# An antibody Fv against a cupredoxin-like domain

Our target was an EfeO-type cupredoxin-like domain-containing protein from Candidatus Magasanikbacteria: MPSVSDVFAKAPQTSSTAPKNVLNEQGKQIVTMTAKGFQYTLTSAATIKAGVPTTLIVDDQGIQGCGIFLASRGLIDSFVELKLGKNTIDLGTPKAGTYKITCSMGMVAPVTLHIQ

We started from this antibody Fv: VH: DVQLQESGPSLVKPSQTLSLTCSVTGDSDSYPLWSWIRKFPGNRLEYMGFVFSDSDTHYNPSLKSRISITRDTSKNQYYLDLNSVTTEDTATYYCANLRRNYWGQGTLVTVSA VL: DIVLTQSPATLSVTPGNSVSLSCRASQSISFFLHWYQQKSHESPRLLIKYASRRVSGIPSRFSGSGSGTDFTLSINSVETEDFGMYFCQQPFDEKYTFGGGTKLEIK

Modelled complex:
Amino acid sequence: MPSVSDVFAKAPQTSSTAPKNVLNEQGKQIVTMTAKGFQYTLTSAATIKAGVPTTLIVDDQGIQGCGIFLASRGLIDSFVELKLGKNTIDLGTPKAGTYKITCSMGMVAPVTLHIQ
Amino acid sequence: DVQLQESGPSLVKPSQTLSLTCSVTGDSDSYPLWSWIRKFPGNRLEYMGFVFSDSDTHYNPSLKSRISITRDTSKNQYYLDLNSVTTEDTATYYCANLRRNYWGQGTLVTVSA
Amino acid sequence: DIVLTQSPATLSVTPGNSVSLSCRASQSISFFLHWYQQKSHESPRLLIKYASRRVSGIPSRFSGSGSGTDFTLSINSVETEDFGMYFCQQPFDEKYTFGGGTKLEIK
Repeated sequence: MPSVSDVFAKAPQTSSTAPKNVLNEQGKQIVTMTAKGFQYTLTSAATIKAGVPTTLIVDDQGIQGCGIFLASRGLIDSFVELKLGKNTIDLGTPKAGTYKITCSMGMVAPVTLHIQ
Repeated sequence: DVQLQESGPSLVKPSQTLSLTCSVTGDSDSYPLWSWIRKFPGNRLEYMGFVFSDSDTHYNPSLKSRISITRDTSKNQYYLDLNSVTTEDTATYYCANLRRNYWGQGTLVTVSA
Repeated sequence: DIVLTQSPATLSVTPGNSVSLSCRASQSISFFLHWYQQKSHESPRLLIKYASRRVSGIPSRFSGSGSGTDFTLSINSVETEDFGMYFCQQPFDEKYTFGGGTKLEIK
């Protein structure tokens, strides 16, 4: 399996290497991301549909400092304090726009999510 | 219920490598962040670094050239190697998971000729 | 580098009286400040995380306050079991710096 960054770098596809957003069995849109050290890394597609019930799953693999307090203006009302392992965050039914996911103080480089 | 126990030599000669083991019981978590912290004579504490489950590491920059932290998941152990020690490395060494607030009992290592 | 300066270095108190311990950061660390207690021959014990959040199981006589650069640990009505070392620690950057400690001792 290529690394997450290799997949996002538009590596040639042979069968299923690009990240995909999939709907779960209830029709929810699933966004996945890892949190490690001082970095968030999107592991699903960066572009998702507007107006679809959406869940963000963050895998805390050892996030440090400000990144423990995940925030996104317009997607999350305040912040979410991450716990080691899987964190499931309900984004509701997000409106179209471009959103940044970063820490509560903005010290982690933002991950950009495009909702169209 | 999680327990951490340090083990290794209590005496190391200058210029040698200090090698310690942390044994973890009661933890089946595949994402442990295990770190090493040391307490010097005079009660100063220093965070040394940690190892991720994928063997990636983060080290205190002051130790970066001398420190190695590794793990053996089959034994549920993780390790500290500190190269080229001097008497300034005499300390009580703790293994810990600071995110979950787990600490070992600590082991005193003396560096002397 | 972030330096945490704790004062006083030693604080003598009669049991039943209240004390305040100071931790000052060399730059703003927001609320990213933890307080630990360490008694002789024991591992550090986390009391307060993120400046003011008391850890489950810690007696209510312990409280934390402050943000930015100035932080205080308060112990109301000190008990004999409270004597020992107290350290502040910043989980803000990768160095996880500890303060030099305050020794709380019986007067």

I'll prefix heavy-chain residues with H: and light-chain residues with L:, leaving target residues bare. Numbering is sequential along each chain.

The site was mostly loops. The heavy chain faced Lys36, the stretch from Asp60 to Gln64, and the loop around Leu84. The light chain covered a greasier patch of Cys66, Phe69, Met105 and Met107, and reached Glu81.

No binding experiment stands behind what follows; structures and outcomes alike are predictions. A script built each candidate from the current lead, the best design up to that point.

## CDR-L3 and the flanking loops

We began with the mutant L:phenylalanine 92 to alanine, and predicted binding was enhanced. The ring had rested against Met105 and Met107, whereas the alanine formed a backbone-to-backbone hydrogen bond with Cys66. Elsewhere, H:Leu33 reached Gln64, H:Phe50 reached Phe38 and L:Phe31 reached Phe79, while H:Arg100 left Leu84 and L:Phe32 left Gly65. Removing bulk probably let the main chains approach. This became the current lead.

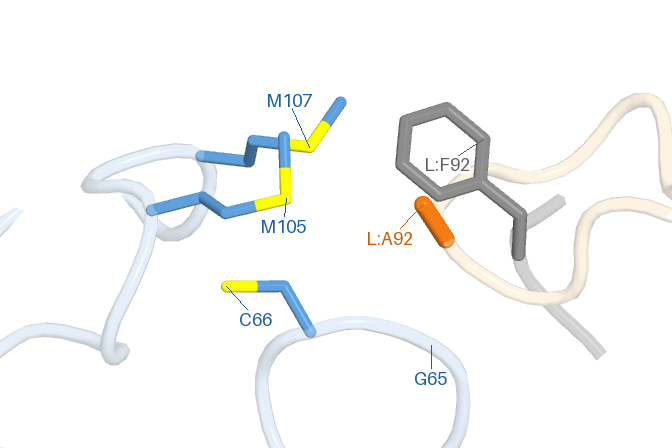
L:phenylalanine 92 to alanine, with the old side chain gray, the new one orange, and target residues Gly65, Cys66, Met105 and Met107 blue. Each close-up shows one of several predicted models, with close polar atoms joined by dashes; some don't hold up in repeat predictions, and the text doesn't count them.

For L:tyrosine 96 to phenylalanine, the computed verdict was affinity-neutral. The ring stayed against Phe38 while the hydrogen bond to Gln64 disappeared, so the hydroxyl apparently added little. As with every tie, the swap was set aside.

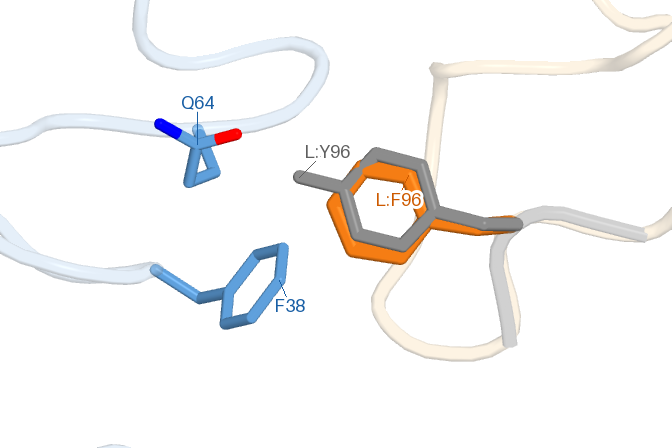
L:tyrosine 96 to phenylalanine near Phe38 and Gln64, with the old binder overlaid on the new pose.

Together, H:serine 30 to threonine, H:aspartate 56 to alanine and L:serine 30 to aspartate were predicted to make the binder neither tighter nor looser. H:Thr30 lost a faint touch on Leu84, and L:Asp30 still lay against Met105. H:Ala56 gave up a salt bridge to Lys36, perhaps tolerably because H:Asp54 also paired with that lysine.

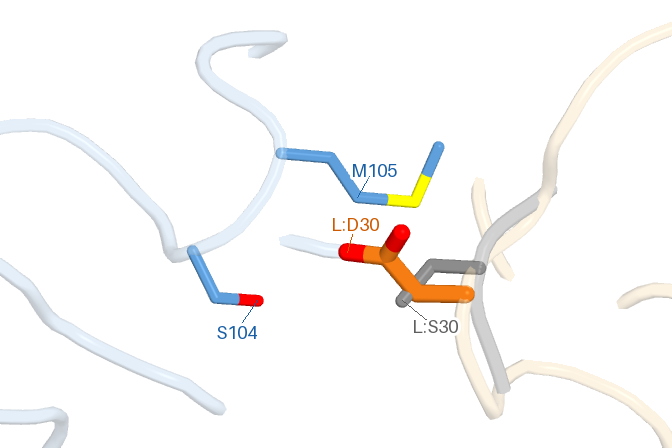
L:serine 30 to aspartate beside Ser104 and Met105.

## CDR-L1 at Met105

In the mutant L:phenylalanine 32 to leucine, predicted binding was diminished, and we kept the current lead. Both side chains met Cys66, Phe69 and Met105, so the contacts alone did not explain it. A flat ring may fit there better than a branched chain.

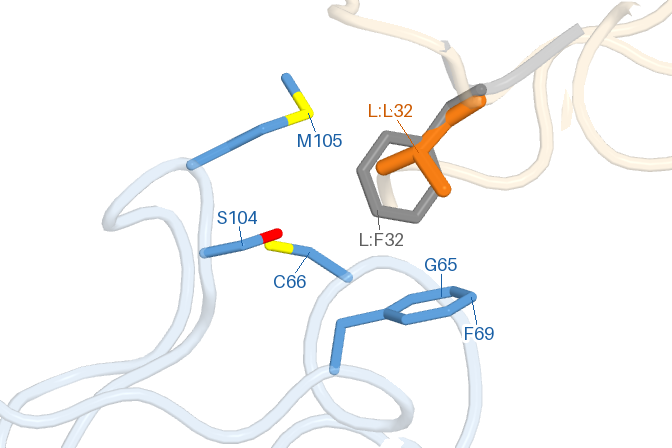
L:phenylalanine 32 to leucine among Gly65, Cys66, Phe69, Ser104 and Met105.

The prediction for L:isoleucine 29 to valine was affinity-neutral. Either residue only grazed Met105, so trimming a methyl group changed little at the interface.

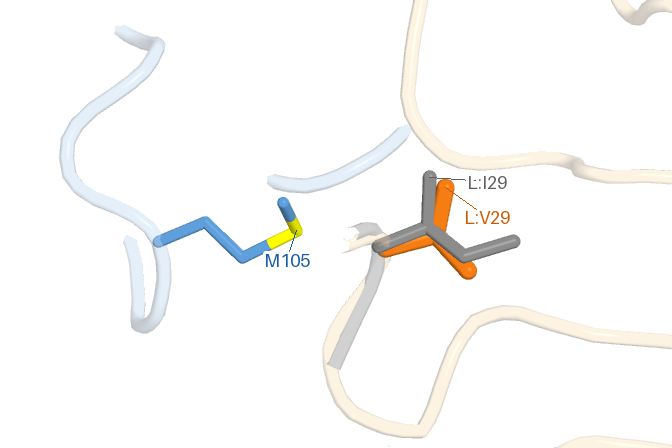
L:isoleucine 29 to valine beside Met105.

## Across the middle of the site

Combining H:phenylalanine 50 to threonine, H:arginine 99 to glycine and L:phenylalanine 31 to asparagine was predicted to make a far looser binder, and the candidate was dropped. The arginine had paired with Asp60, hydrogen-bonded to the backbones of Ile63 and Leu82, and lain against Ile68 and Leu84. Glycine, with no side chain, kept none of that. H:Thr50 lost Phe38 and only skimmed Gln64, and L:Asn31 lost Phe69 and Phe79. The bond from L:Ala92 to Cys66 went too, though L:Tyr96 gained packing on Gln64. I suspect the arginine mattered most, but no candidate isolated it.

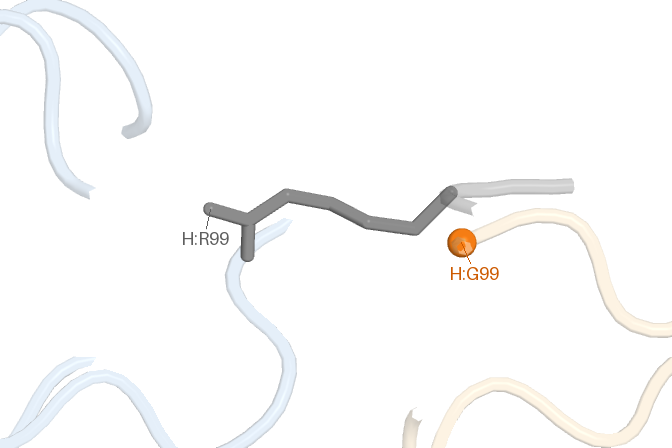
H:arginine 99 to glycine, with the old binder overlaid on the new pose and no target residue near enough to draw.

With L:phenylalanine 32 to glutamate, L:tyrosine 50 to leucine and L:tyrosine 96 to glycine, predicted binding was greatly diminished, and the current lead stood. The old rings had between them covered Phe38, Cys66, Phe69 and Met105. The new complex could not be placed reliably, so its contacts were unknown. Stripping aromatic surface while bringing a charge to a greasy patch plausibly did the damage.

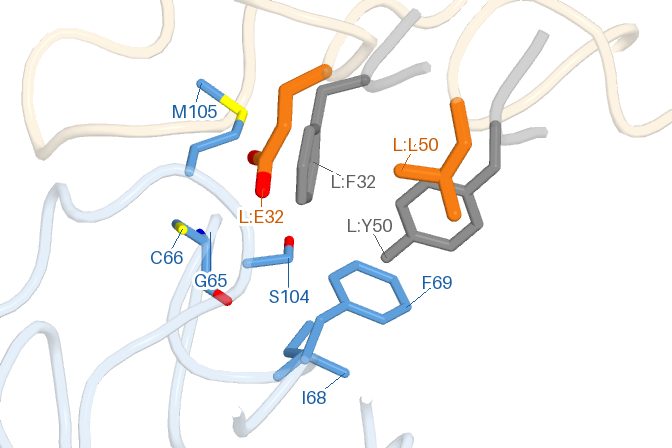
L:phenylalanine 32 to glutamate and L:tyrosine 50 to leucine, with Gly65, Cys66, Ile68, Phe69, Ser104 and Met105.

For H:serine 30 to proline, L:isoleucine 29 to valine, L:phenylalanine 32 to histidine and L:tyrosine 96 to phenylalanine, the computed verdict was affinity-enhancing. Histidine kept a flat ring against Cys66, Phe69 and Met105 and added a hydrogen bond to Ser104. L:Phe96 lay against Phe38 and Gln64, and L:Val29 still grazed Met105. The proline only brushed Gly85, but its neighbours' contacts shifted: H:Tyr31 gained packing and a hydrogen bond with Asp59, and H:Asp29 replaced H:Pro32 on Leu84.

The valine and phenylalanine had each been neutral alone, which suggested the histidine, the proline or both, without settling it. All four swaps entered the current lead.

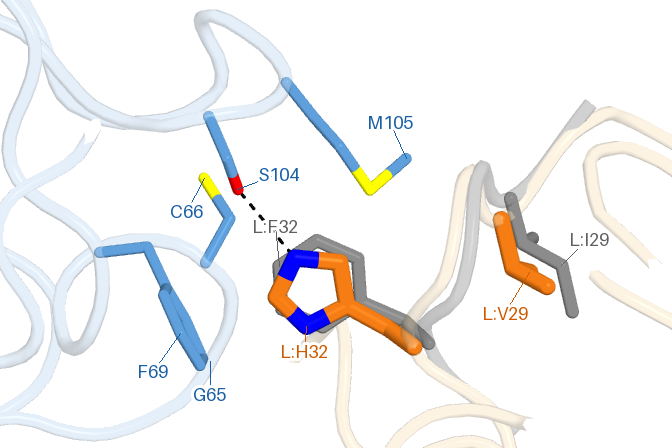
L:phenylalanine 32 to histidine and L:isoleucine 29 to valine, with Gly65, Cys66, Phe69, Ser104 and Met105.

## CDR-H1 and the rim

The swap H:proline 30 to arginine was predicted to leave binding neither tighter nor looser. Arginine found no lasting partner, H:Asp29 slipped off Leu84, and H:Leu33 left Gln64. Proline itself was apparently not essential.

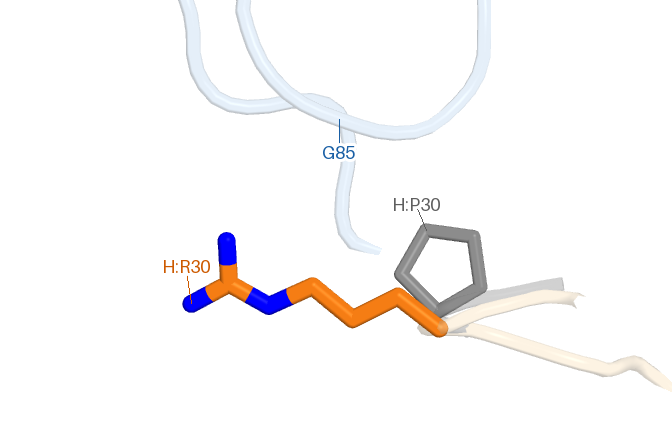
H:proline 30 to arginine near Gly85.

In the mutant carrying H:aspartate 29 to threonine, L:tyrosine 50 to arginine and L:phenylalanine 96 to tyrosine, predicted binding fell sharply, so none was kept. L:Arg50 still met Phe69 and even added a salt bridge to Glu81. L:Tyr96 traded its packing on Phe38 and Gln64 for a hydrogen bond to Gln64. H:Thr29 lost Leu84, and H:Tyr31 came away from Asp59 and Asp60. The blame could not be apportioned, but a new charge pair evidently did not cover the losses.

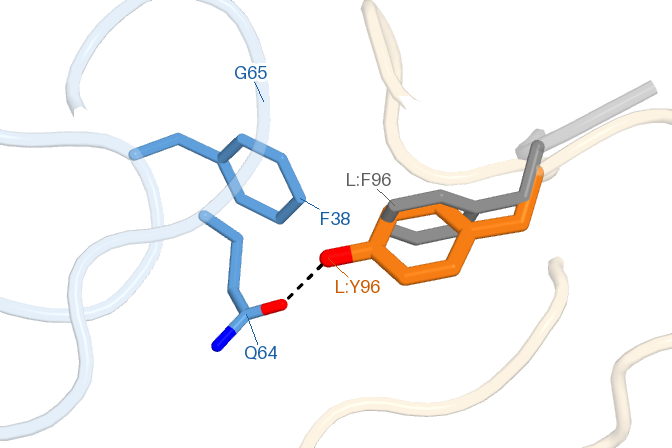
L:phenylalanine 96 to tyrosine with Phe38, Gln64 and Gly65.

The prediction for L:serine 30 to isoleucine was affinity-neutral. The larger side chain met Met105, as serine had. L:Asp93 gained Met107, while H:Asp29 lost Leu84 and L:Phe31 lost Ser104, possibly an even trade.

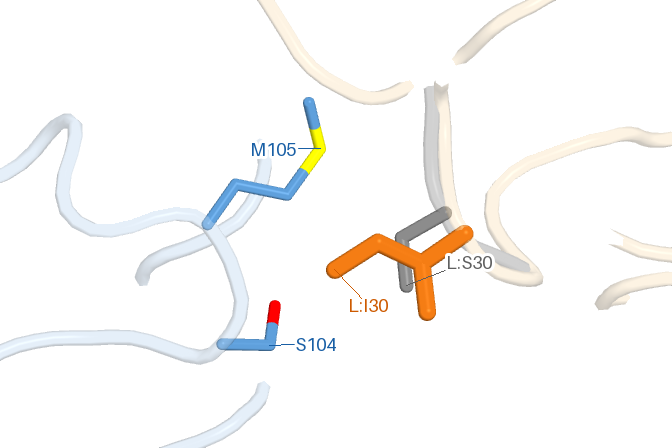
L:serine 30 to isoleucine beside Ser104 and Met105.

## Lys36 and the methionine loop

Together, H:leucine 33 to valine, H:phenylalanine 52 to aspartate and L:serine 30 to leucine were predicted to make a tighter binder. H:Phe52 had leaned on Lys36 and Gly37. The aspartate instead formed a salt bridge with Lys36, joining H:Asp54 and H:Asp56 around its positive charge. H:Val33 kept Gly62 but released Gln64, and L:Leu30 covered Ser104 as well as Met105. H:Asp54 gained packing on Lys36 and L:Asp93 on Met107, while some packing elsewhere on Asp59, Leu84 and Ser104 was lost.

The acidic cluster is an attractive explanation, although that swap was never tested alone. All three were carried into the current lead.

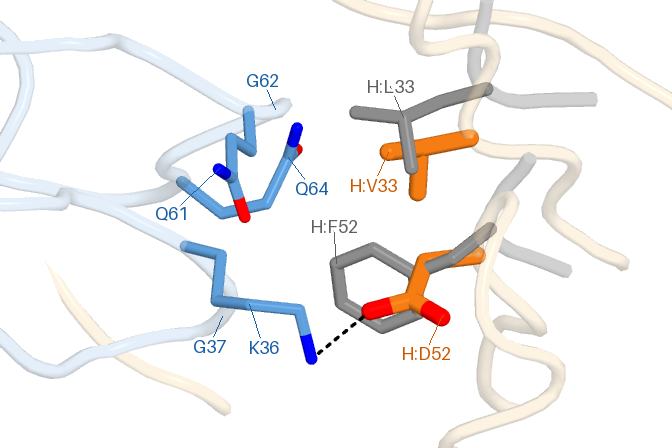
H:phenylalanine 52 to aspartate and H:leucine 33 to valine, with Lys36, Gly37, Gln61, Gly62 and Gln64.

With L:proline 91 to methionine, L:aspartate 93 to phenylalanine and L:phenylalanine 96 to glutamine, predicted binding was preserved. L:Met91, like the proline, only skimmed the target. L:Phe93 reached Met105 in addition to Met107, while L:Gln96 lost Phe38. H:Tyr31 also settled against Asp59, and L:Leu30 against Phe79. Gains and losses in packing may have cancelled.

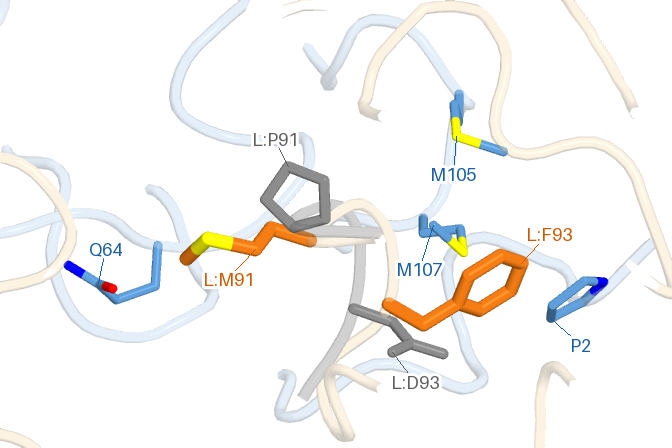
L:aspartate 93 to phenylalanine and L:proline 91 to methionine near Pro2, Gln64, Met105 and Met107, with the old binder overlaid on the new pose.

For the reversal L:valine 29 to isoleucine, the computed verdict was affinity-neutral. Isoleucine made fuller contact with Met105, yet the two residues again looked interchangeable.

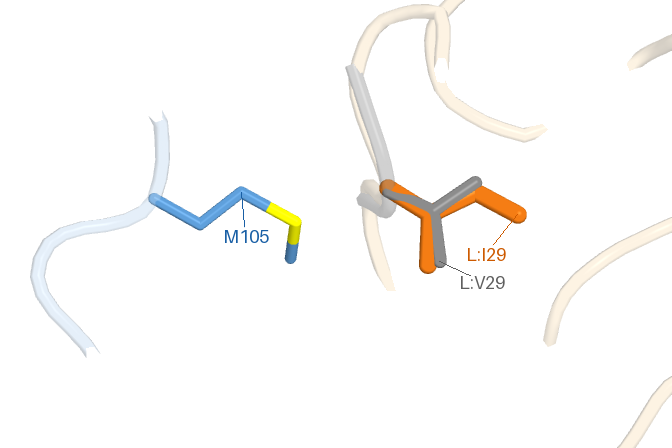
L:valine 29 to isoleucine beside Met105.

The swap L:serine 28 to phenylalanine was expected to bind neither more tightly nor more loosely than the current lead. The ring merely brushed Met105, as serine had, though L:Leu30 picked up Phe79. A large hydrophobic group presumably earns little where it cannot be buried.

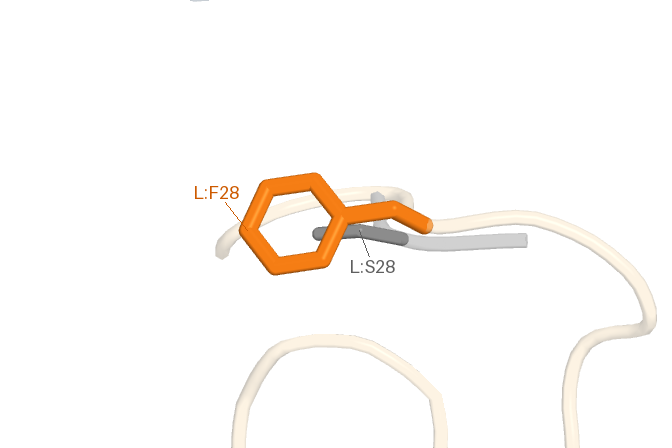
L:serine 28 to phenylalanine, with no target residue near enough to draw.

## Around Phe38, Glu81 and Asp59

In the mutant with H:aspartate 29 to threonine, H:valine 33 to threonine, H:phenylalanine 50 to serine and L:glutamate 94 to tyrosine, predicted binding was preserved. H:Thr29 stayed at the fringe of Leu84, H:Thr33 only grazed Gly62 and Gln64, and H:Ser50 lost Phe38 and most of its contact with Gln64. L:Tyr94 met Phe38, as glutamate had. Either the heavy-chain ring was dispensable, or another swap, perhaps the tyrosine, compensated.

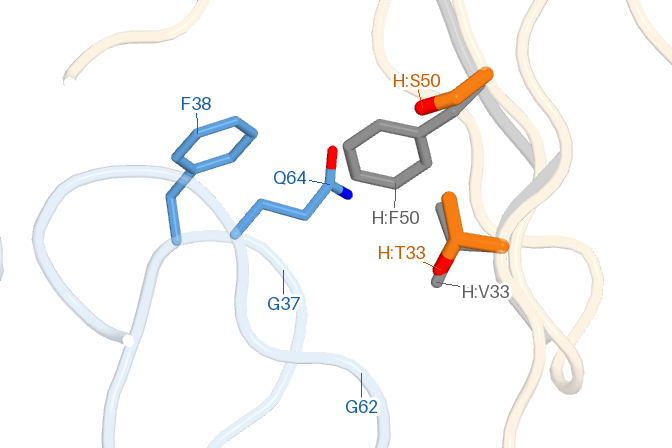
H:phenylalanine 50 to serine and H:valine 33 to threonine, with Gly37, Phe38, Gly62 and Gln64.

The prediction for L:arginine 53 to leucine was affinity-neutral. The salt bridge to Glu81 vanished and leucine found no partner, while H:Asp29 regained Leu84 and L:Phe31 regained Ser104. Surface charge pairs compete with water, which may be why this one seemed expendable.

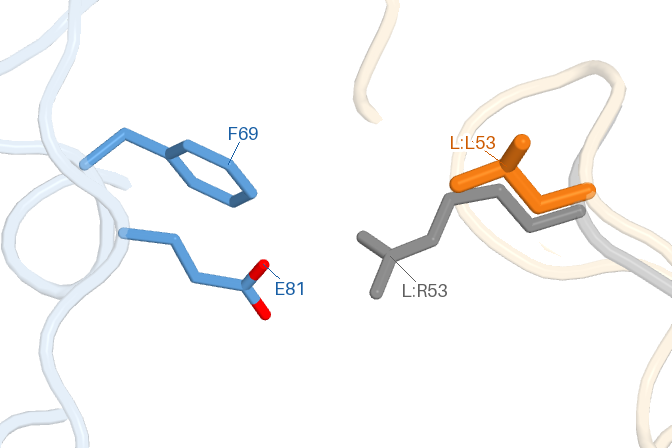
L:arginine 53 to leucine near Phe69 and Glu81.

Combining H:tyrosine 31 to lysine, L:leucine 30 to phenylalanine, L:arginine 53 to leucine and L:phenylalanine 96 to methionine was predicted to make a looser binder, and was not kept. The tyrosine had hydrogen-bonded to Asp59 while lying across Asp60, Gln61 and Gly85. Lysine formed a salt bridge with Asp59 but retained only Gln61 from that surface. L:Phe30 lost Ser104, L:Leu53 lost Glu81, and H:Asp54 lost its packing on Lys36. L:Met96 held Phe38 and added Gln64, and H:Phe50 gained Gly37. Since L:Leu53 had been neutral alone, the cost probably lay among the other swaps, perhaps in the lost tyrosine ring.

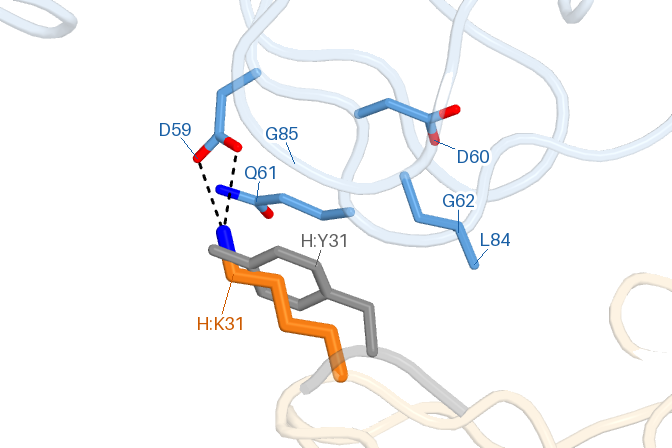
H:tyrosine 31 to lysine with Asp59, Asp60, Gln61, Gly62, Leu84 and Gly85.

## The whole interface

The best design was the twelfth candidate, predicted to bind far better than the start, with a confidently modelled interface. It carried H:Pro30, H:Val33, H:Asp52, L:Val29, L:Leu30, L:His32, L:Ala92 and L:Phe96.

Here is its sequence: VH: DVQLQESGPSLVKPSQTLSLTCSVTGDSDPYPVWSWIRKFPGNRLEYMGFVDSDSDTHYNPSLKSRISITRDTSKNQYYLDLNSVTTEDTATYYCANLRRNYWGQGTLVTVSA VL: DIVLTQSPATLSVTPGNSVSLSCRASQSVLFHLHWYQQKSHESPRLLIKYASRRVSGIPSRFSGSGSGTDFTLSINSVETEDFGMYFCQQPADEKFTFGGGTKLEIK

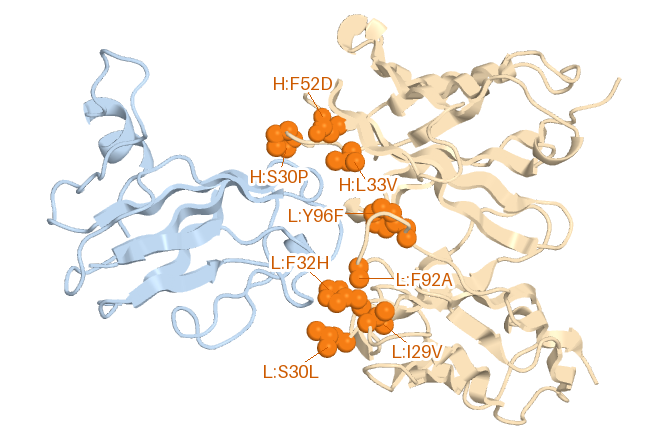
The final complex, with the target pale blue, the binder pale orange, and side chains that differ from the start as orange spheres.

So what did this target want? On the light chain, the predictions favored a small residue, L:Ala92, whose backbone could reach Cys66. That was the only improvement traced to a single swap. They also favored a flat ring against Cys66, Phe69 and Met105, with L:His32 offering a hydrogen bond to Ser104 besides. The best design kept L:Phe31 and L:Tyr50 on Phe69, and L:Phe96 on Phe38.

On the heavy chain, where the evidence came from grouped swaps, they favored H:Arg99 reaching Asp60 and the nearby backbone, the ring of H:Tyr31 by Asp59, and aspartates around Lys36. Peripheral positions, including H:30, L:28, L:29 and L:53, tolerated the swaps tried there singly.

The predictions argued against leucine at L:32 and against removing several aromatic or anchoring side chains at once. They also disfavored both candidates in which an interface tyrosine gave way to a positive charge, even though each gained a salt bridge.